Mutating a minibinder against a DUF507 family protein

The target was a DUF507 family protein from a Deltaproteobacteria bacterium. All structures and binding effects described here were computed rather than measured, and they may be mistaken.

Target sequence: MVRPMRVPESSCQHIADRMLTVLSEKNLIRLRGERKSLVDKVTATLLDNFRQEEVIEKDAERLADEHLRSAPGGVDRRRVVQMIKQRLAEERRFAL

Starting binder: QKLSKKQYKKIAKAFSKALEENQGLELEFTEEGVKELMKELKKEFPGISTKTLIKALILLAEVLKDYLQ

Predicted structure:
Amino acid sequence: MVRPMRVPESSCQHIADRMLTVLSEKNLIRLRGERKSLVDKVTATLLDNFRQEEVIEKDAERLADEHLRSAPGGVDRRRVVQMIKQRLAEERRFAL
Amino acid sequence: QKLSKKQYKKIAKAFSKALEENQGLELEFTEEGVKELMKELKKEFPGISTKTLIKALILLAEVLKDYLQ
């Protein structure tokens, strides 16, 4: 069973910083503006995405548990969660 | 947790497009280049899944596309 990772704001900032640093070190990008502004914008974008994914995951787990309370045993909970998660993402126009 | 060839191409295309629009960038992302970048990121963030890091890269590319204009 795989548990979704919670990605806090400090982790998002670190990821954003390291991604930009690695790209710069490998000469894959060249930044000409204020680096901090870009890091902050990437950080906010990552945080919004991962928080929305967490909300979808929690909602899917809740709905799966509601469904499974009324169903006979033998249905894989993780599979039901994934099915509901996909449907919620589609409803909310979120790319998983 | 394998990336499909299509996913690697999508990432590489997004970065190339953002970088080309900022003149002076000569970068072409290849499947091999993306694999190398992911290897570096997995080393830095071993507790973060490959899927999550790929999503982060795609989001970065989208931000770069808008920011570097």

The starting design had 69 residues and three helices. Along helix 3, binder L59, L60, V63 and L64 lay against a largely nonpolar target surface including M19, L20, L38, V42, T45 and L46, while binder K55 hydrogen-bonded to target N49. Helix 2 rested L37 and L41 against target V22, L23 and M19, and its E40 and E44 formed salt bridges with target K26 and R18. Binder loops reached target I15, L28 and I29. Each design below was made from the best so far, the incumbent, and compared with it.

1. The E36Q, V63M variant was predicted to lose affinity. Binder E36 had only grazed target K26, and glutamine made no lasting contact. M63 met the same target residues as valine, K41, V42 and T45, but binder L64 left target L38 and binder Y67 lost a hydrogen bond to the target E34 backbone. The longer methionine may have displaced the end of helix 3, although neither mutation was tested alone.

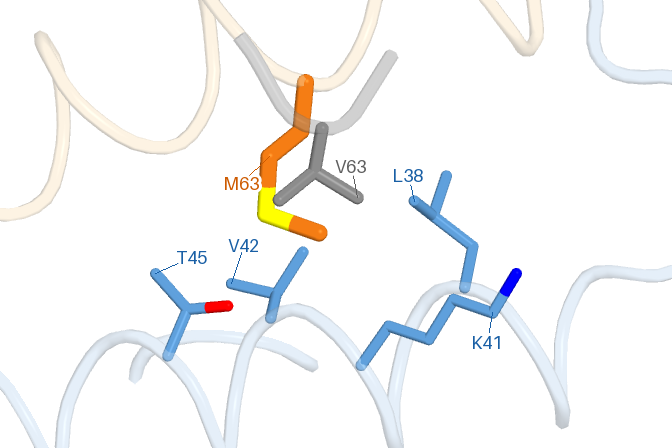
V63M beside target L38, K41, V42 and T45, with the old side chain gray, the new one orange and target residues blue, as in all the close-ups. In every panel, a dashed line is a polar contact in that particular model; the description keeps to bonds found in a majority of the models.

2. For I54V, the prediction was improved binding, and this design became the incumbent. Neither residue engaged the target from this helix 3 position. Target L23, however, exchanged its contact with binder F29 for one with binder L60. Removing a methyl group may have let the helices settle differently, an indirect effect at most.

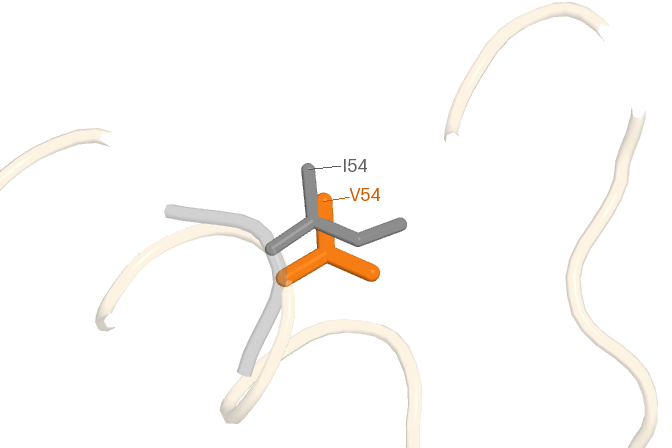
I54V, with no target residue near enough to be drawn.

3. The design carrying E44K, L60F and V63L was predicted to bind much less tightly than the incumbent. K44 still lay against target R18, but a salt bridge had become a pairing of positive charges, and binder E40 switched from target K26 to R18. F60 and L63 added bulk without finding new partners. Charge repulsion and crowding were both plausible causes.

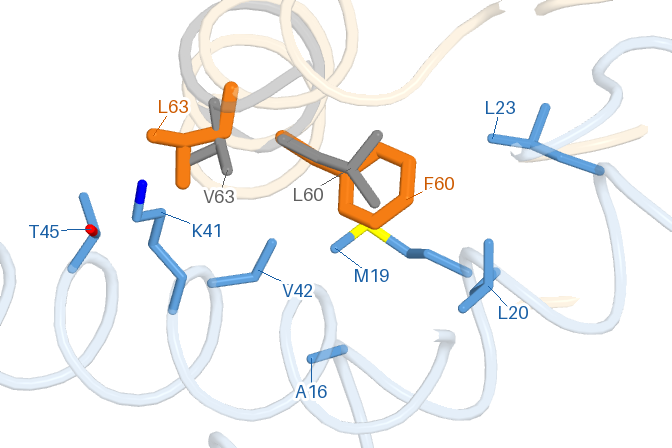
L60F and V63L among target M19, L20, L23, K41, V42 and T45.

4. Introducing L27F and K55L sharply lowered the predicted affinity, and the binder could no longer be placed reliably. In the incumbent, loop residue L27 had touched target L28, while K55 had hydrogen-bonded to target N49 and the A95 backbone. Leucine cannot make those side-chain bonds, but without a trustworthy structure the cause stayed open.

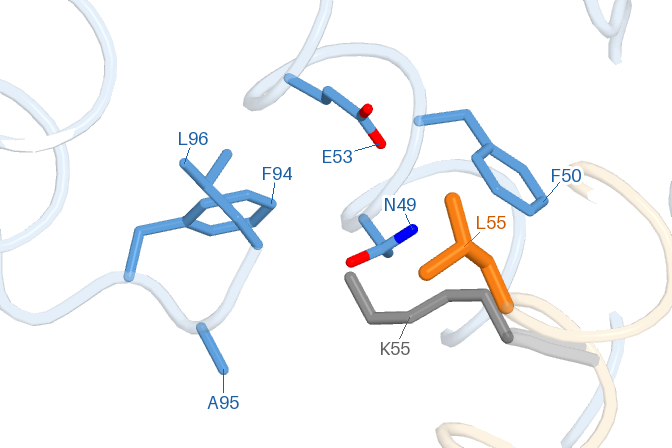
K55L near target N49, F50, A95 and L96, with the variant laid onto the earlier design's pose.

5. E44D with V63H made a tighter binder in the predictions, and both were carried forward. The shorter D44 kept the salt bridge to target R18. H63 still lay against target K41 and V42 and now hydrogen-bonded to T45, suggesting that this partly polar site suited a ring able to both pack and bond. Binder Y67 gained hydrogen bonds to target R32 and K41, although binder E40 lost its bridge to K26. Neither mutation could take sole credit.

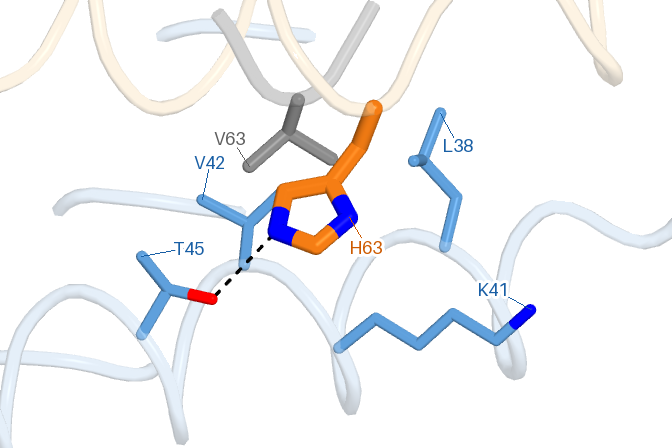
V63H beside target L38, K41, V42 and T45.

6. After T50D and T52V, the predicted affinity was much lower. Binder position 50 stayed off the target, and V52 touched target F50 as threonine had. Elsewhere, binder K51 came close to the like-charged target K85, and binder L60 lost target L23. Changing the start of helix 3 may have disturbed its seating.

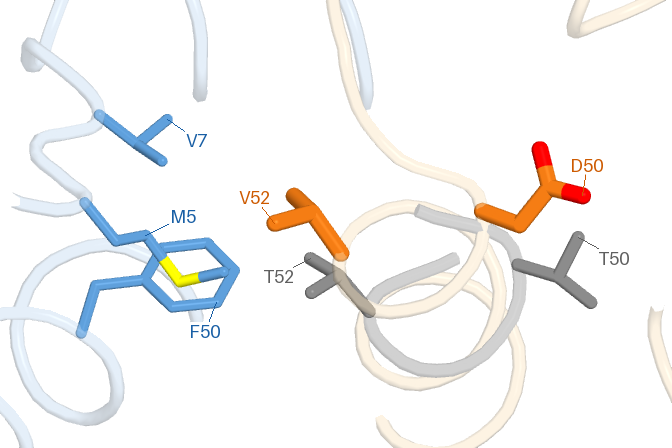
T52V and T50D near target M5, V7 and F50.

7. The L27K variant kept about the same predicted affinity, so the incumbent stayed. Binder L27 had no persistent contact at this stage. K27 hydrogen-bonded to target N27, but backbone to backbone, an interaction that does not require lysine's side chain.

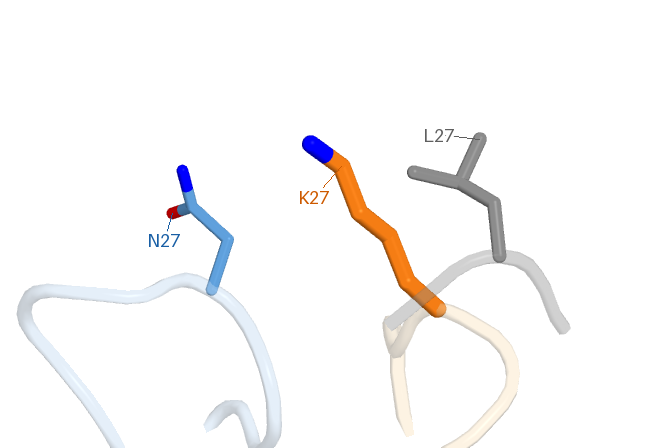
L27K beside target N27.

8. For L41Q, D44T and L68W together, the prediction was greatly weakened binding. Q41 put a polar amide against the nonpolar target M19, and T44 gave up the salt bridge to target R18. Binder L68 had rested on target I29, whereas tryptophan only brushed R30 and L31. The binder shifted, and its tail lost backbone hydrogen bonds to target R30 and R32. Any of the three mutations could have contributed.

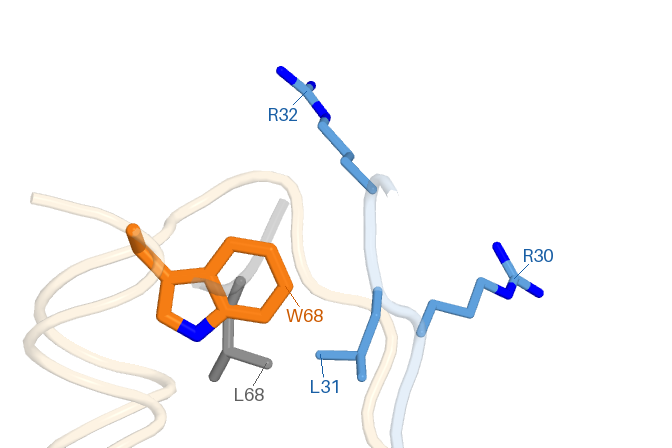
L68W near target R30, L31 and R32, with the old binder laid onto the new pose.

9. The design combining L3I and L27K was predicted to bind about as tightly as the incumbent and was not kept. Neither position held a lasting target contact before or after. The binder's tail lost contacts with target I29 and R30 at no evident cost.

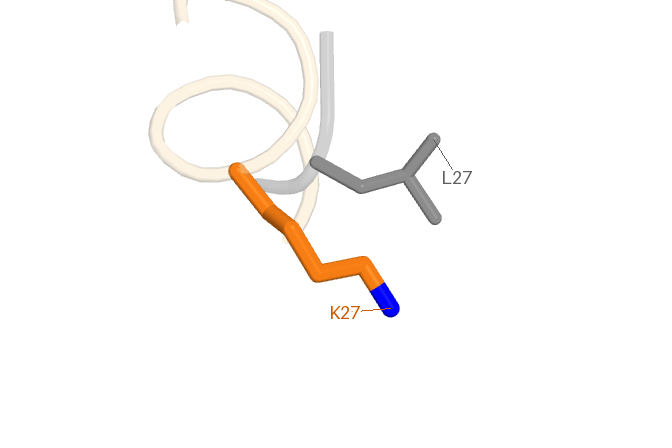
L27K, with no target residue within drawing range.

10. Introducing K13A left the predicted affinity essentially unchanged, and the incumbent stood. This helix 1 position did not engage the target as lysine or alanine, which probably explained why its charge was dispensable.

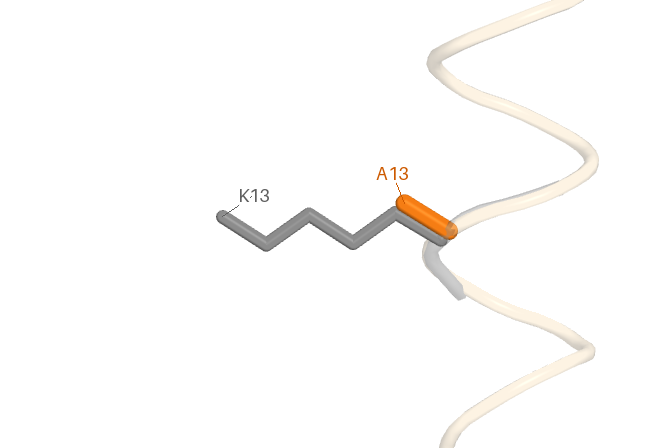
K13A, with no target residue close enough to show.

11. F15I, I48W and A56F together gave a looser binder in the predictions. Binder F15 had touched target L23 and I29, and isoleucine reached neither. W48 extended from target I15 to F50, and F56 spread from target M19 to I15, L46 and F50. Meanwhile binder T52, K55 and L59 each lost a contact. The two large rings may have displaced existing packing as they added their own.

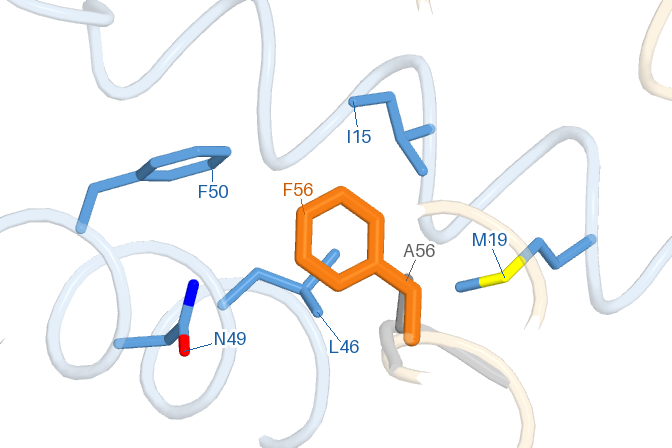
A56F among target I15, M19, L46, N49 and F50.

12. After K55A, A56Q and L68R, the predicted affinity was higher, and all three entered the incumbent. A55 gave up lysine's hydrogen bonds to target N49 and A95, so these were evidently not essential. Q56 kept target M19 and also reached L46, while R68 left target I29 and skimmed G33 and E34. Binder E26 gained a backbone hydrogen bond and a salt bridge with target R30. The benefit may have come from this new loop pairing, from the longer reach at 56, or both.

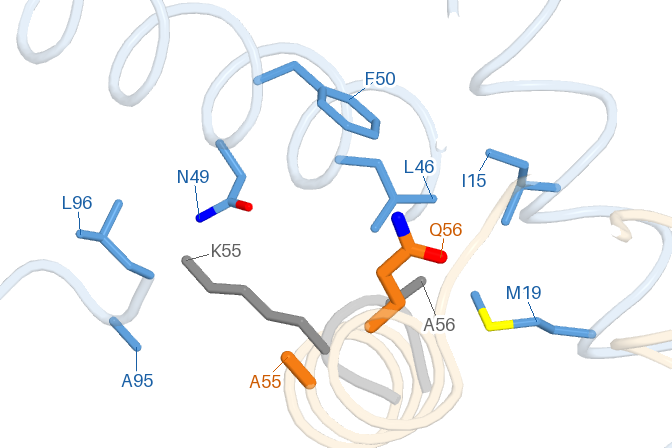
A56Q and K55A near target I15, M19, L46, N49, F50 and A95.

13. The L27K, Q56A variant lost a great deal of predicted affinity and had no dependable docking position. Binder L27 had by now settled against target I29, and Q56 against M19 and L46. Lysine at 27 had been harmless in designs 7 and 9, when the leucine was not engaged, so its cost may have depended on context. The loss could not be separated from that of Q56.

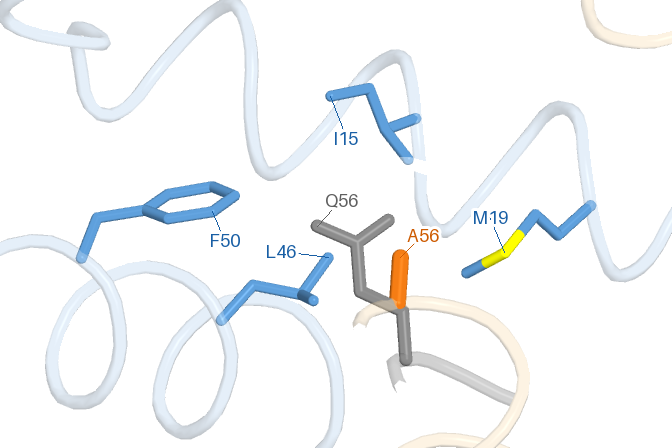
Q56A near target I15, M19, L46 and F50.

14. For R68N, the prediction was unchanged binding, and arginine was retained. N68 rested on target G33, which R68 had only grazed. Binder E26 lost its salt bridge to target R30 but gained contact with R32. The result suggested that arginine's charge mattered little here, and that the R30 bridge alone did not explain design 12.

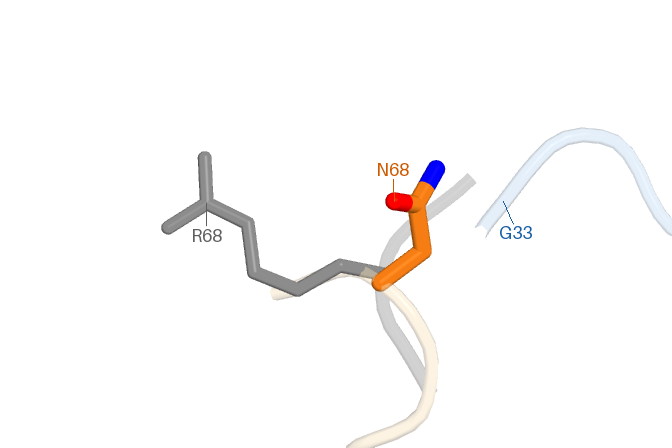
R68N beside target G33.

15. The design with L19H, F29I and L57A was predicted to bind less tightly. Binder position 19 remained off the target, and I29 kept phenylalanine's contact with target L28. A57 scarcely reached target M19, while binder Q56 lost M19 and binder L60 lost target L23. Thinner nonpolar cover over this patch was a plausible cause, despite new contacts elsewhere.

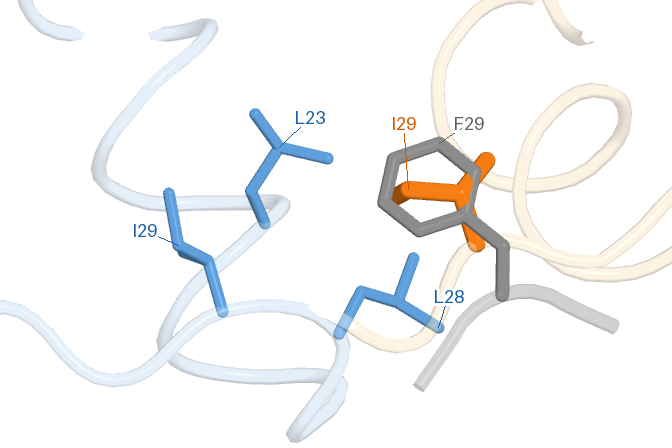
F29I near target L23, L28 and I29.

16. Introducing L27F and Y67L greatly lowered the predicted affinity, and the binder adopted a different pose. Binder Y67 had lain against target L31, G33 and L38 and hydrogen-bonded to the G33 backbone; leucine kept none of this. F27 reached beyond target I29 to L31 and L38, taking over part of tyrosine's site. Both designs containing L27F fared badly, so the loss of tyrosine could not be blamed alone.

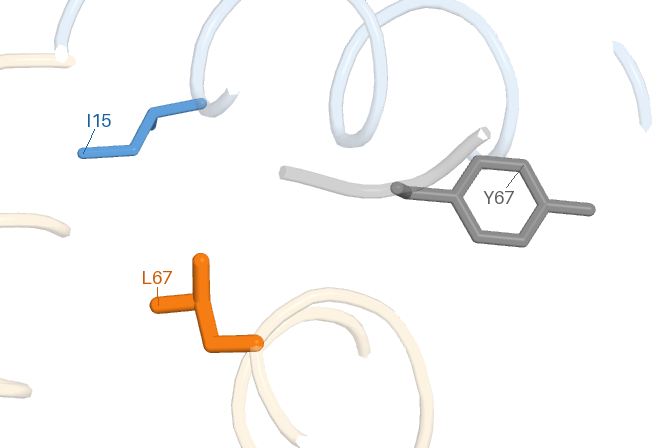
Y67L and target I15, with the old binder laid onto the new pose.

17. K2P, Q56A and L57A together made a looser binder in the predictions. Binder position 2 stayed clear of the target, and A56 still touched target M19 and L46. As in design 15, A57 all but lost target M19 and binder L60 lost target L23. The repeated pattern suggested that L57 supported this packing, although L57A was never isolated.

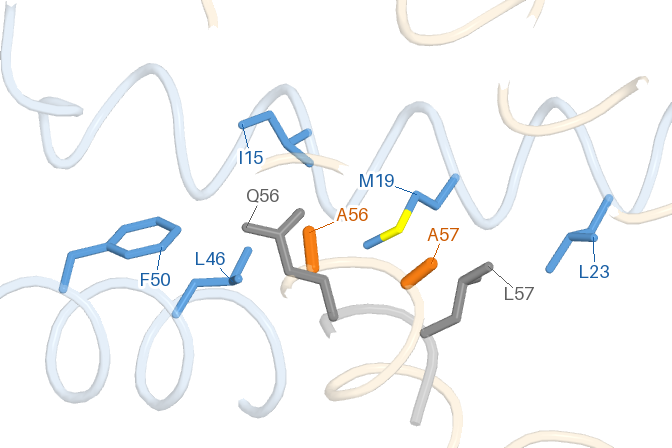
Q56A and L57A near target I15, M19, L23, L46 and F50.

18. After K6A, L59A and R68L, the predicted affinity was much lower. Binder position 6 made no contact either way. A59 kept target T45 but lost N49, and L68 returned to target I29. The binder shifted, and its E26 lost all its interactions with target R30. Shortening L59 may have unseated helix 3, or leucine at 68 may have competed with the loop pairing.

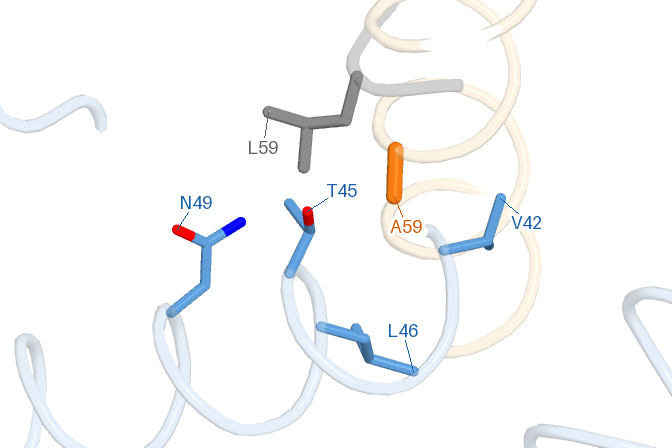
L59A near target V42, T45, L46 and N49.

Design 12 was the best overall, carrying E44D, I54V, K55A, A56Q, V63H and L68R. It was predicted to bind far better than the start, with a confidently modelled interface.

Final binder: QKLSKKQYKKIAKAFSKALEENQGLELEFTEEGVKELMKELKKDFPGISTKTLVAQLILLAEHLKDYRQ

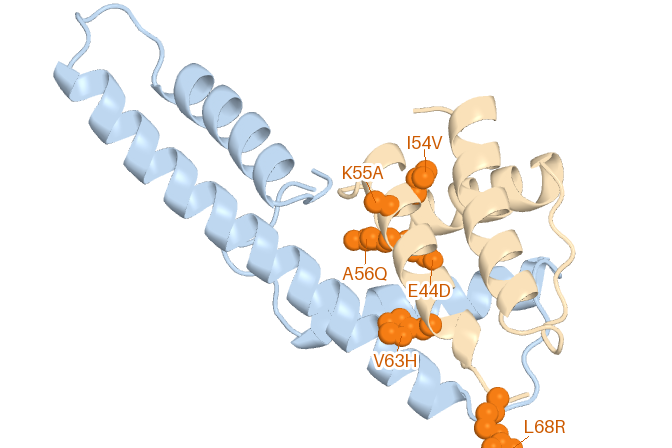
The final complex, with the target pale blue, the binder pale orange and side chains that differ from the start shown as orange spheres.

The predictions favored a nonpolar centre, with binder L37, L41, L57 and L60 covering the target's M19 and L23 patch, and L59 against target T45 and N49. Binder F15 also met target L23, while F45 and I48 covered target I15. Around this centre they favored an acid at binder 44 facing target R18, glutamine at 56, and histidine at 63 bonding to target T45. Along target residues 28 to 33, they favored binder L27, Y67 and backbone pairing through E26, with a polar residue at 68.

They disfavored designs that removed the acid at 44, trimmed L57 or L59 to alanine, made L41 polar, replaced Y67, or put phenylalanine at 27, 56 or 60. Most of these mutations came in groups, so each preference remains an inference. Binder positions 3 and 13 tolerated the substitutions tried, but the results at 54 showed that a residue away from the target could still influence predicted binding.